Target, a PRC-barrel domain-containing protein from Proteinivorax (possibly one domain of it): MKRLSYLMGMPLLAIDKGEKVGELCEGYLNTQEHSIGGFILKKGTIITQPFGVFPNQVNVGESAIVLKEKEQPQVLDLPQHCFPYTKIKEKPIYTKNGENLGNIQDILFLKENGKILGFEVSDGIINDILNGRGIIPVPSSTIYGKDTIVVPNEVIDMANKQLALEDLKIHLENLDKNTSLDNNSWDTVEQY

Starting minibinder, 63 residues in three helices: MSPEDRMLLGLVVEFFRLVINGRPLDDLSREIDKLDDAQIDRFAELRDRFQPLVLAAVRGEIN

This is the structural model for those sequences.
Amino acid sequence: MKRLSYLMGMPLLAIDKGEKVGELCEGYLNTQEHSIGGFILKKGTIITQPFGVFPNQVNVGESAIVLKEKEQPQVLDLPQHCFPYTKIKEKPIYTKNGENLGNIQDILFLKENGKILGFEVSDGIINDILNGRGIIPVPSSTIYGKDTIVVPNEVIDMANKQLALEDLKIHLENLDKNTSLDNNSWDTVEQY
Amino acid sequence: MSPEDRMLLGLVVEFFRLVINGRPLDDLSREIDKLDDAQIDRFAELRDRFQPLVLAAVRGEIN
């Protein structure tokens, strides 16, 4: 798993040629597939179309991105529902109930296929509950609107349940300590 | 379900447990990095398929 911000500025290498092909400058999100749609290379020329690589053309290393054998960068023919990550970061995140979760700070994704696992968020209700940056899962019902990103209310329910789970664990531990195991409920189990 | 699918679903459940509890993902990331491309695709598919069930199971643990 990788964070998208960690890849920005990384060199793209063609190891079989001993060549640096370029540097990553942007990621595009496929808002219908909930995946990284492409990695964009910095070019020294006027660029009218995105130029870079798809996630499946590369291996993501610790310090560099490496072209797979016989792969090369190309003009990325990206669908209209693919957007630059920098534009998506500008949008605040709300639940359907209007609860503000702040903004995307980063994207957690599978480096091998680009599938997004979650958003790292800040400056919202989730961060107050989790004592810092929280990760929210990316549900298929996420709406990438013109002005806002809208997620289901279940994100808040999960954070609230996390707090309740910690309290419930404490209560169950106290009950075990005081009650001892009630073996009679187990003694009524017939052999199956 | 195959033994491989059970292992991959175990990683999916662990992902949600760590995320819900606000725990670090570093050790899980290392386990996921050991997967081949077909296993990664299957992990992502299982994650998408079982996310509603994992959330429902977490909710049931409170009640």

At the outset, the binder covers a largely greasy site formed by target M1, L110, L117, I135 and M158, with target K111, E112, N113 and K115 along a polar edge. Every structure and binding outcome here comes from computation, with no experiment behind it.

Each design is built on, and compared with, the best so far, called the incumbent. Replaced residues always belong to the binder, and the residues they touch belong to the target.

What happens with V19F and N21L? Both lie in helix 1, where V19 rests on target I135 and N21 only brushes E166 and K169.

Prediction: The design ranks worse than the start, and no reliable pose emerges. Phenylalanine may be too bulky beside target I135, or leucine unsuited to charged neighbors.

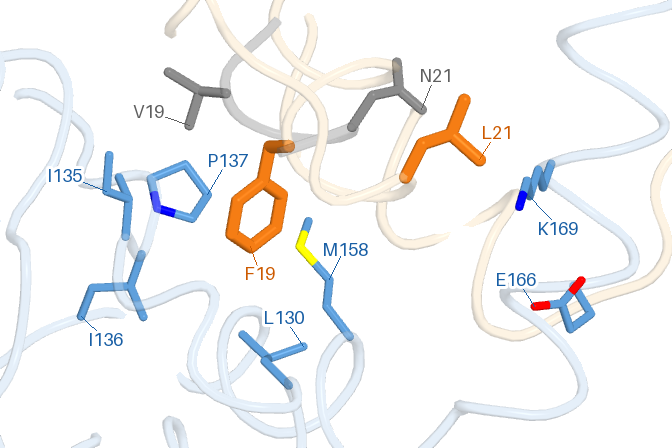
V19F and N21L near target I135, E166 and K169, with old side chains gray, new ones orange and target residues blue. Only one of the repeated predictions is pictured each time, with dashes for its possible hydrogen bonds; the text counts only contacts that most of the models share.

How do I20A, V58N and I62R fare? I20 in helix 1 leans on target M158. In helix 3, V58 has no lasting partner and I62 grazes K161 and A164.

Prediction: Computed binding goes up sharply, making this the incumbent. A20 touches target M158 and L163, N58 meets D157 and hydrogen-bonds through backbone with K161, and R62 has no settled contact. The binder shifts, bringing helix 1 onto target L168 and L172. A smaller residue at 20 may allow this seating, though the replacements cannot be credited separately.

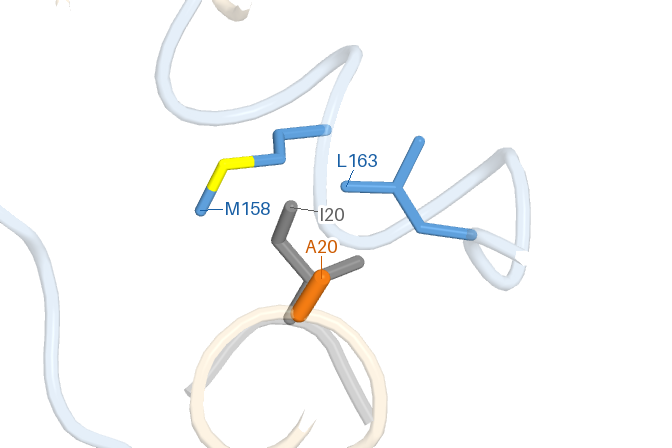
I20A beside target M158 and L163.

What follows from M7R and I40L? M7 in helix 1 skims target T188 and Y192, while I40 in helix 3 lies against L110 and E112.

Prediction: The design comes out far behind, with no trustworthy placement. Leucine keeps the greasiness of isoleucine but branches differently, so shape may matter at 40. The added charge at 7 could equally be responsible.

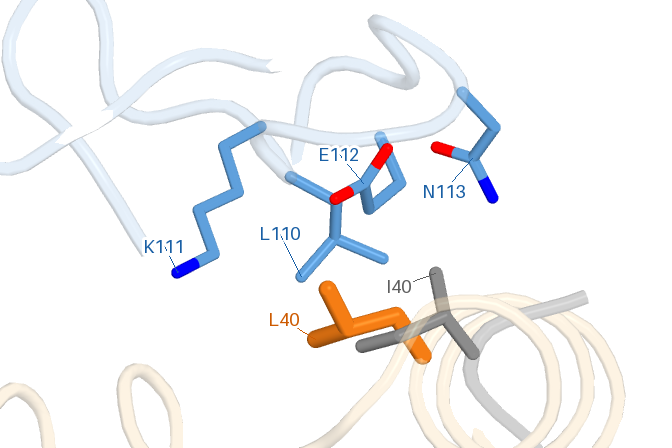
I40L near target L110 and E112.

Where do F43L, L55F and E61K, all in helix 3, lead? F43 covers target L110 and L117, L55 contacts P139 and E154, and E61 hardly reaches K161.

Prediction: Predicted affinity falls steeply and the pose becomes uncertain. Shrinking 43 could leave a gap, enlarging 55 could crowd target P139, and lysine at 61 could repel target K161.

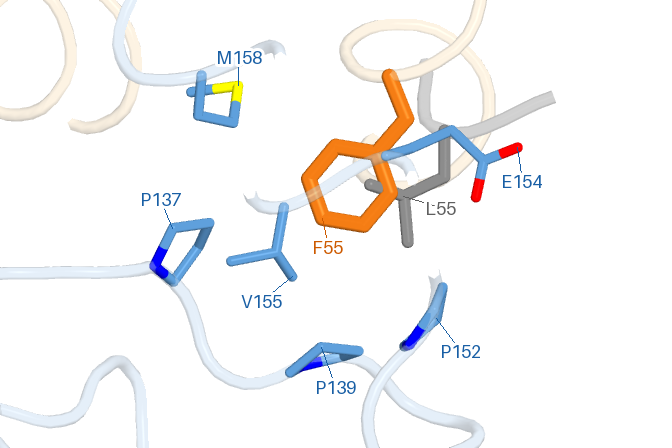
L55F near target P139 and E154.

What about I32Y with N63F? I32 in helix 2 sits against target M1, and N63, at the binder's tail, has no regular contact.

Prediction: This pair ranks far worse and gives no dependable pose. Tyrosine may not fit the space beside target M1, although an exposed phenylalanine at the tail could also contribute.

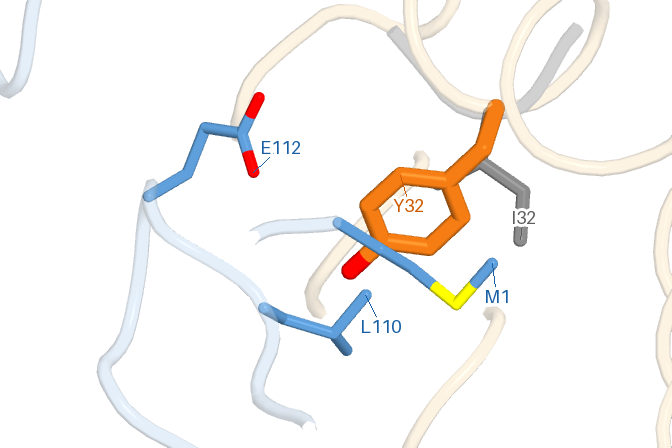
I32Y near target M1, L110 and E112.

How does the binder respond to R6M and L25E? R6 in helix 1 touches target S185 and T188, and L25 in helix 2 touches I135.

Prediction: Computed binding drops a long way, leaving the placement unresolved. A carboxylate beside greasy target I135 is a plausible cost, as is losing arginine near a polar stretch.

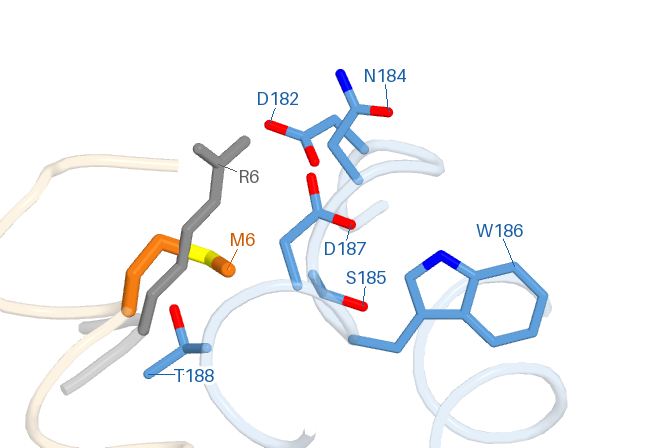
R6M near target S185 and T188.

What do M1G and V13L do? The binder's own M1 lies on target L181 and S185, and V13 in helix 1 lies on L168 and L172.

Prediction: The ranking hardly moves, and the incumbent stays. G1 has no steady partner, L13 keeps target L172, and binder L9, R17 and F50 each lose a contact. These contacts appear dispensable, unless the replacements offset each other.

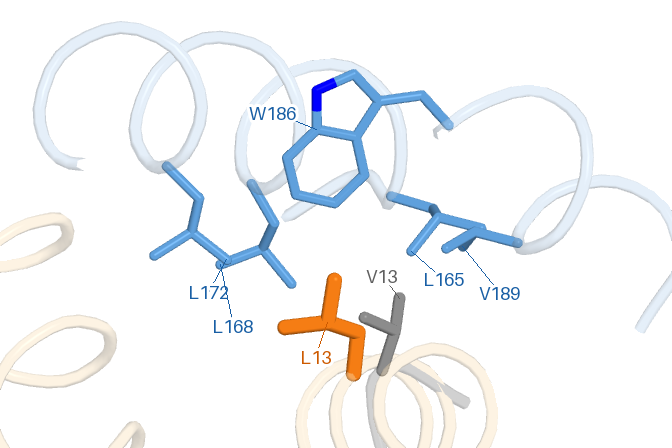
V13L near target L168 and L172.

What comes of D33N and L53T? D33 in helix 2 hydrogen-bonds to the backbone of target M1 but sits near the like charge of E112. L53 in helix 3 rests on target L175.

Prediction: The design lands far behind, without a credible pose. Any relief from repulsion is apparently outweighed. Aspartate may suit the target's chain start better, or threonine, a poor helix former, may unsettle helix 3.

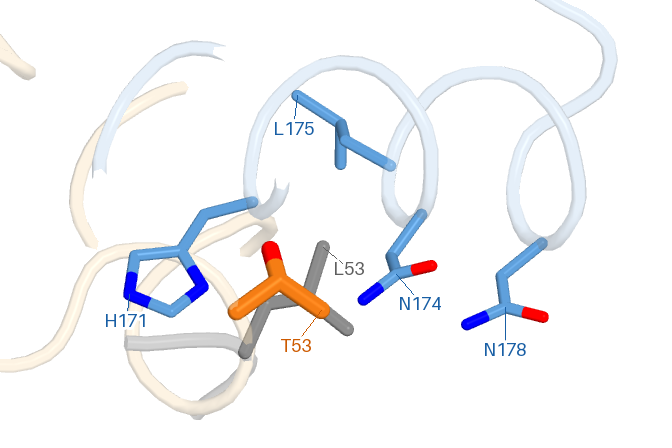
L53T near target H171 and L175.

How about M7L and L11I in helix 1? M7 makes only glancing contact with target T188 and Y192, and L11 with Y192.

Prediction: Predicted affinity falls heavily, and no pose is convincing. Such faint contacts do not explain it. Both designs that replace M7 fare badly, but neither replaces it alone.

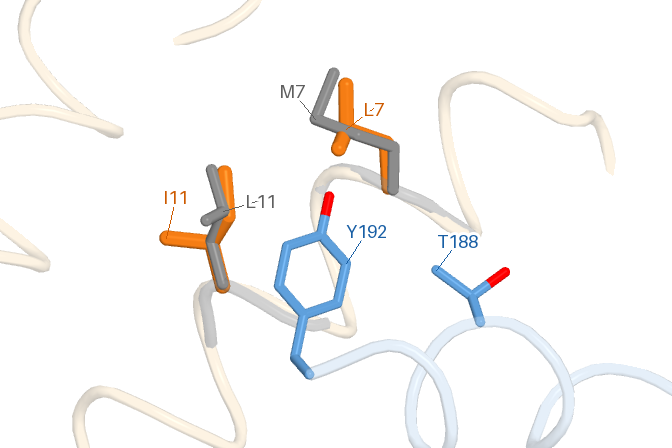
M7L and L11I near target T188 and Y192.

What is the effect of L9H, F50Y and E61Q? L9 in helix 1 meets target L172 and L175. In helix 3, F50 spans L168, H171 and L172, while E61 just reaches K161.

Prediction: The design ranks worse. H9 merely brushes target D176 and Y50 retains only L172, although Q61 gains packing and a backbone hydrogen bond with K161. Added polarity probably suits this leucine-rich target helix poorly.

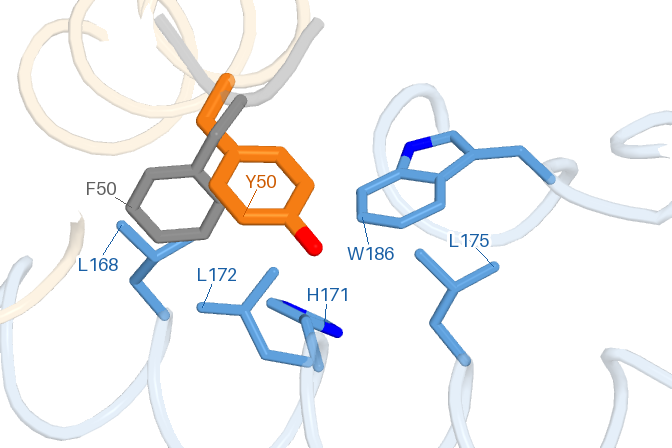
F50Y near target L168, H171 and L172.

What if the replacements are R6E and A57E? R6 contacts target S185 and T188, and A57 in helix 3 nestles against H171.

Prediction: Computed binding goes down. The binder moves, E6 forms a salt bridge with target K169, and E57 finds no stable partner. Binder V13, R17 and A20 lose packing while M1 and L9 gain some, so the new ion pair seems insufficient to pay for the rearrangement.

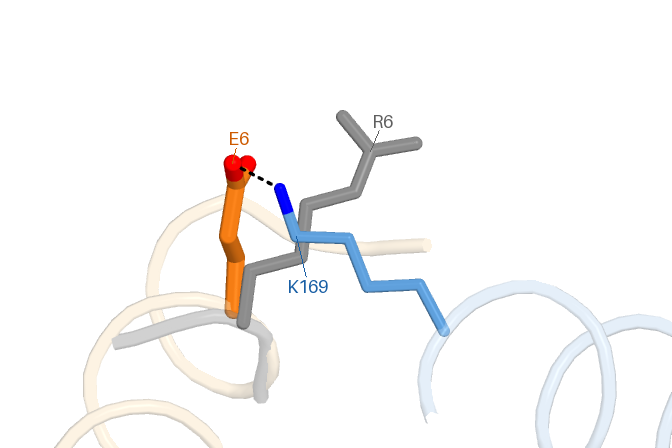
R6E beside target K169.

How do R47F and Q51F in helix 3 compare? R47 lies on target L117 and hydrogen-bonds to the I116 backbone, while Q51 bonds to the V138 backbone.

Prediction: The design comes out ahead and becomes the incumbent. F47 presses on target K115 and L117, and F51 covers P137, V138 and P139. The pose shifts, taking helix 1 toward target K169 and E173. Together, the rings probably bury enough nonpolar surface to outweigh the lost hydrogen bonds.

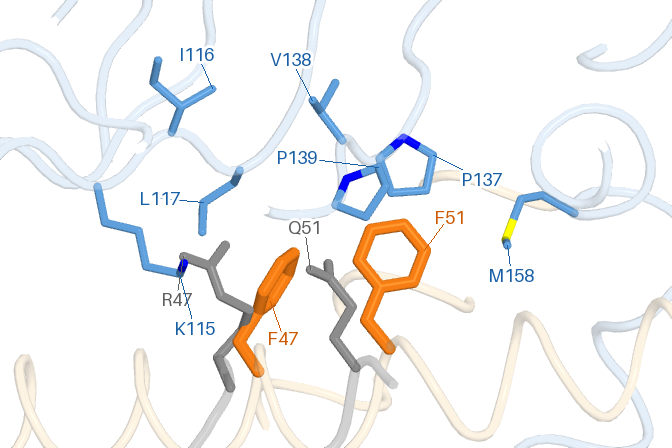
R47F and Q51F near target K115, L117, P137, V138 and P139.

What results from L9Y, F15L and L25R? In helix 1, L9 touches target K169 and L172, and F15 touches L108 and L117. L25 in helix 2 now only skirts target M1, L108 and I135.

Prediction: The design ranks much worse. In a shifted pose, Y9 meets target L172 and L175, L15 meets M1 and L117 but leaves L108, and R25 holds on to nothing. Losing the ring at 15 may matter, as may putting charge at 25, something both variants there do.

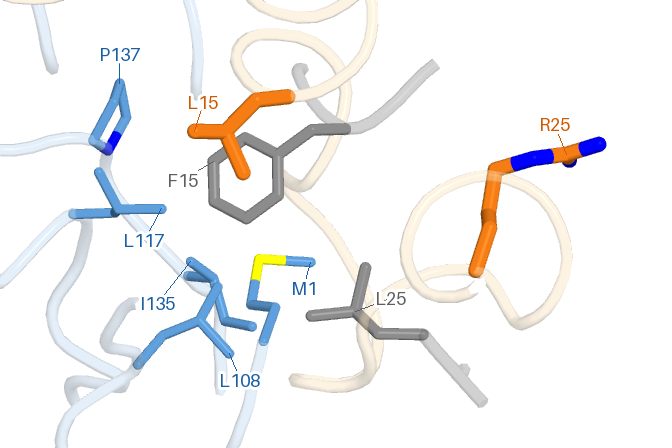
F15L and L25R near target M1, L108, L117 and I135.

What do L53A and V54Y bring? These helix 3 neighbors both touch target L168, with L53 also on H171 and V54 on M158.

Prediction: Predicted affinity falls. A53 scarcely reaches target H171 and L175, while Y54 lies against M158, L163 and L168. Binder M1, V13 and F16 lose contacts, although V13 gains target L168. The tyrosine's extra packing may not cover these losses.

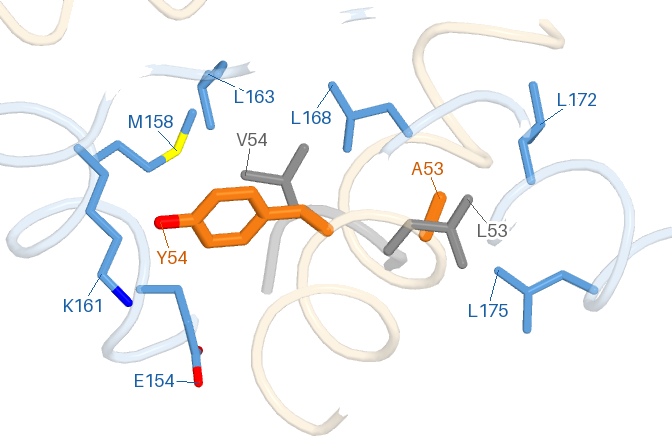
L53A and V54Y near target M158, L163 and L168.

And V54Y paired with P52D? V54 again starts on target M158 and L168, while P52, also in helix 3, has no consistent contact.

Prediction: Computed binding goes up, and this is the new incumbent. Y54 hydrogen-bonds to the backbone of target E154 and contacts E154, M158, K161, L165 and L168. D52 still has no steady partner. Removing a proline may let the helix seat the tyrosine differently, and keeping L53 may help. The value of tyrosine here seems to depend on its neighbors.

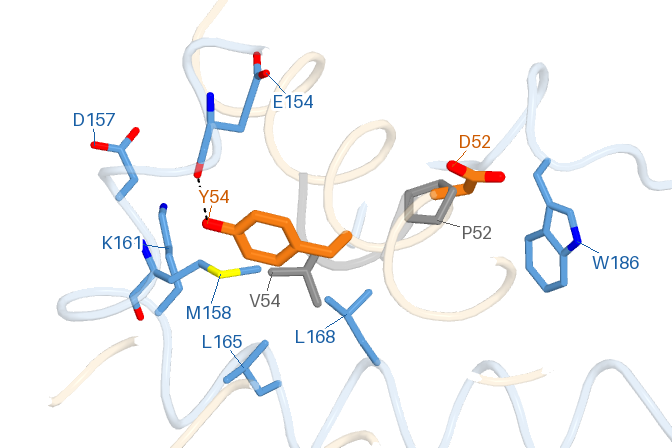
P52D and V54Y with target E154, M158, K161, L165 and L168.

What changes with G10W and D48Y? G10 in helix 1 lightly touches target K169, and D48 in helix 3 forms a salt bridge with K115.

Prediction: The design ranks about level and is not kept. W10 reaches target V189 and Y192, and Y48 meets H34 and K115, with backbone hydrogen bonds to V189 and I116 respectively. The pose shifts and helix 1 leaves target K169 and E173, so gains and losses plausibly cancel.

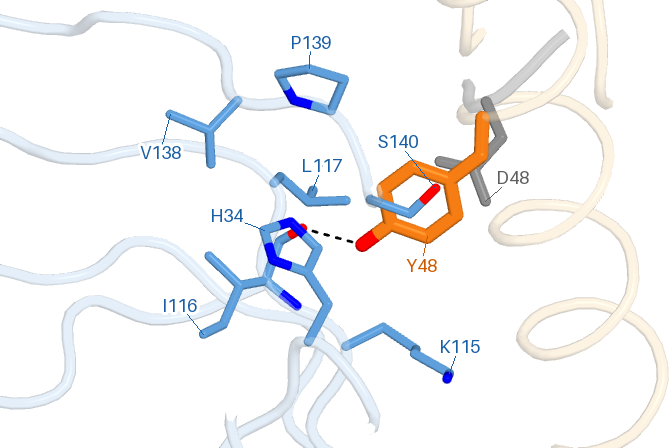
D48Y near target H34, K115 and I116.

How do R17K and R49G turn out? R17 in helix 1 pairs with target E166. R49 in helix 3 lies on L172 and pairs with D176.

Prediction: Predicted affinity is essentially unchanged, so the incumbent remains. K17 preserves its salt bridge, while G49 only grazes target W186. Binder Y54 loses target E154 and L168, but binder F16 and L28 gain packing, which may compensate.

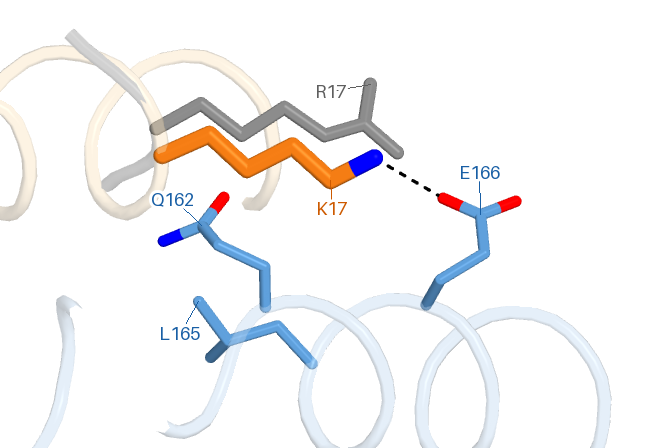
R17K beside target E166.

What happens with N21G, A44S and L53A? N21 in helix 1 hydrogen-bonds to target Q162. In helix 3, A44 touches K115, and L53 touches H171 and L172.

Prediction: The design ends up roughly even and is not carried forward. G21 loses its bond, S44 keeps target K115 and bonds to N113, and A53 settles on L168. Alanine at 53 is tolerated in this company, so it cannot simply be blamed for the earlier decline.

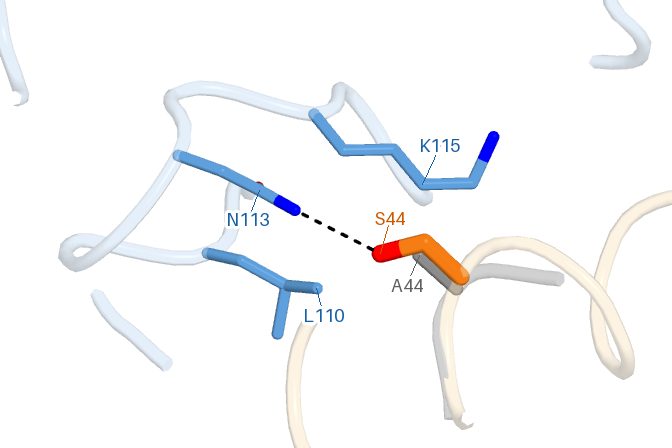
A44S near target N113 and K115.

The overall best carries I20A, R47F, Q51F, P52D, V54Y, V58N and I62R, and ranks far better than the start, with a confidently predicted interface.

Its sequence: MSPEDRMLLGLVVEFFRLVANGRPLDDLSREIDKLDDAQIDRFAELFDRFFDLYLAANRGERN

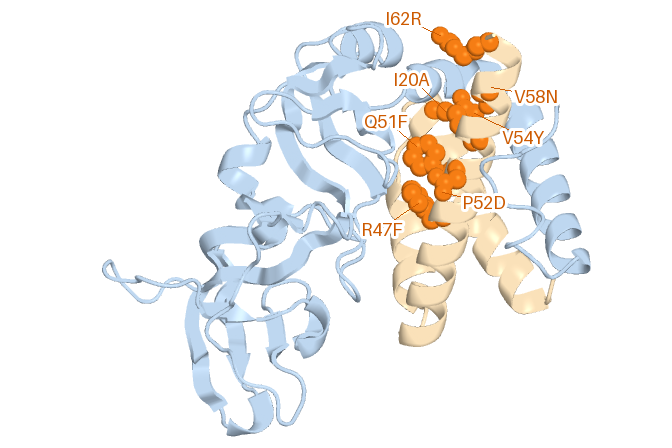
The final complex, with the target pale blue, the binder pale orange and side chains that differ from the start as orange spheres.

The predictions favor a broad nonpolar face on this target. Binder F15, F43 and F47 gather around target L117, F51 covers P137 through P139, and F50 and L9 lie along the helix bearing K169 and L172. Tyrosine at 54 is favored alongside D52 and L53. Compact residues at binder 19 and 20 suit target I135 and M158, while aliphatic ones at 25, 32, 40 and 55 meet target M1, L110 and P139.

At the rim, the favored design is polar. Binder D33 bonds to target M1 and N58 meets K161, while binder R17, D48, E61 and R62 pair with target E166, K115, K161 and D157 respectively. The salt bridge at 48, like that at 49, appears negotiable.

The predictions argue against charge at binder 25 or 57, more polar residues at 9 and 50, extra bulk at 19, 32 or 55, and smaller side chains at 15 or 43. Even mild changes at 7, 11, 33 and 40 deserve caution. Each warning comes from combined replacements, so none is established for a single position.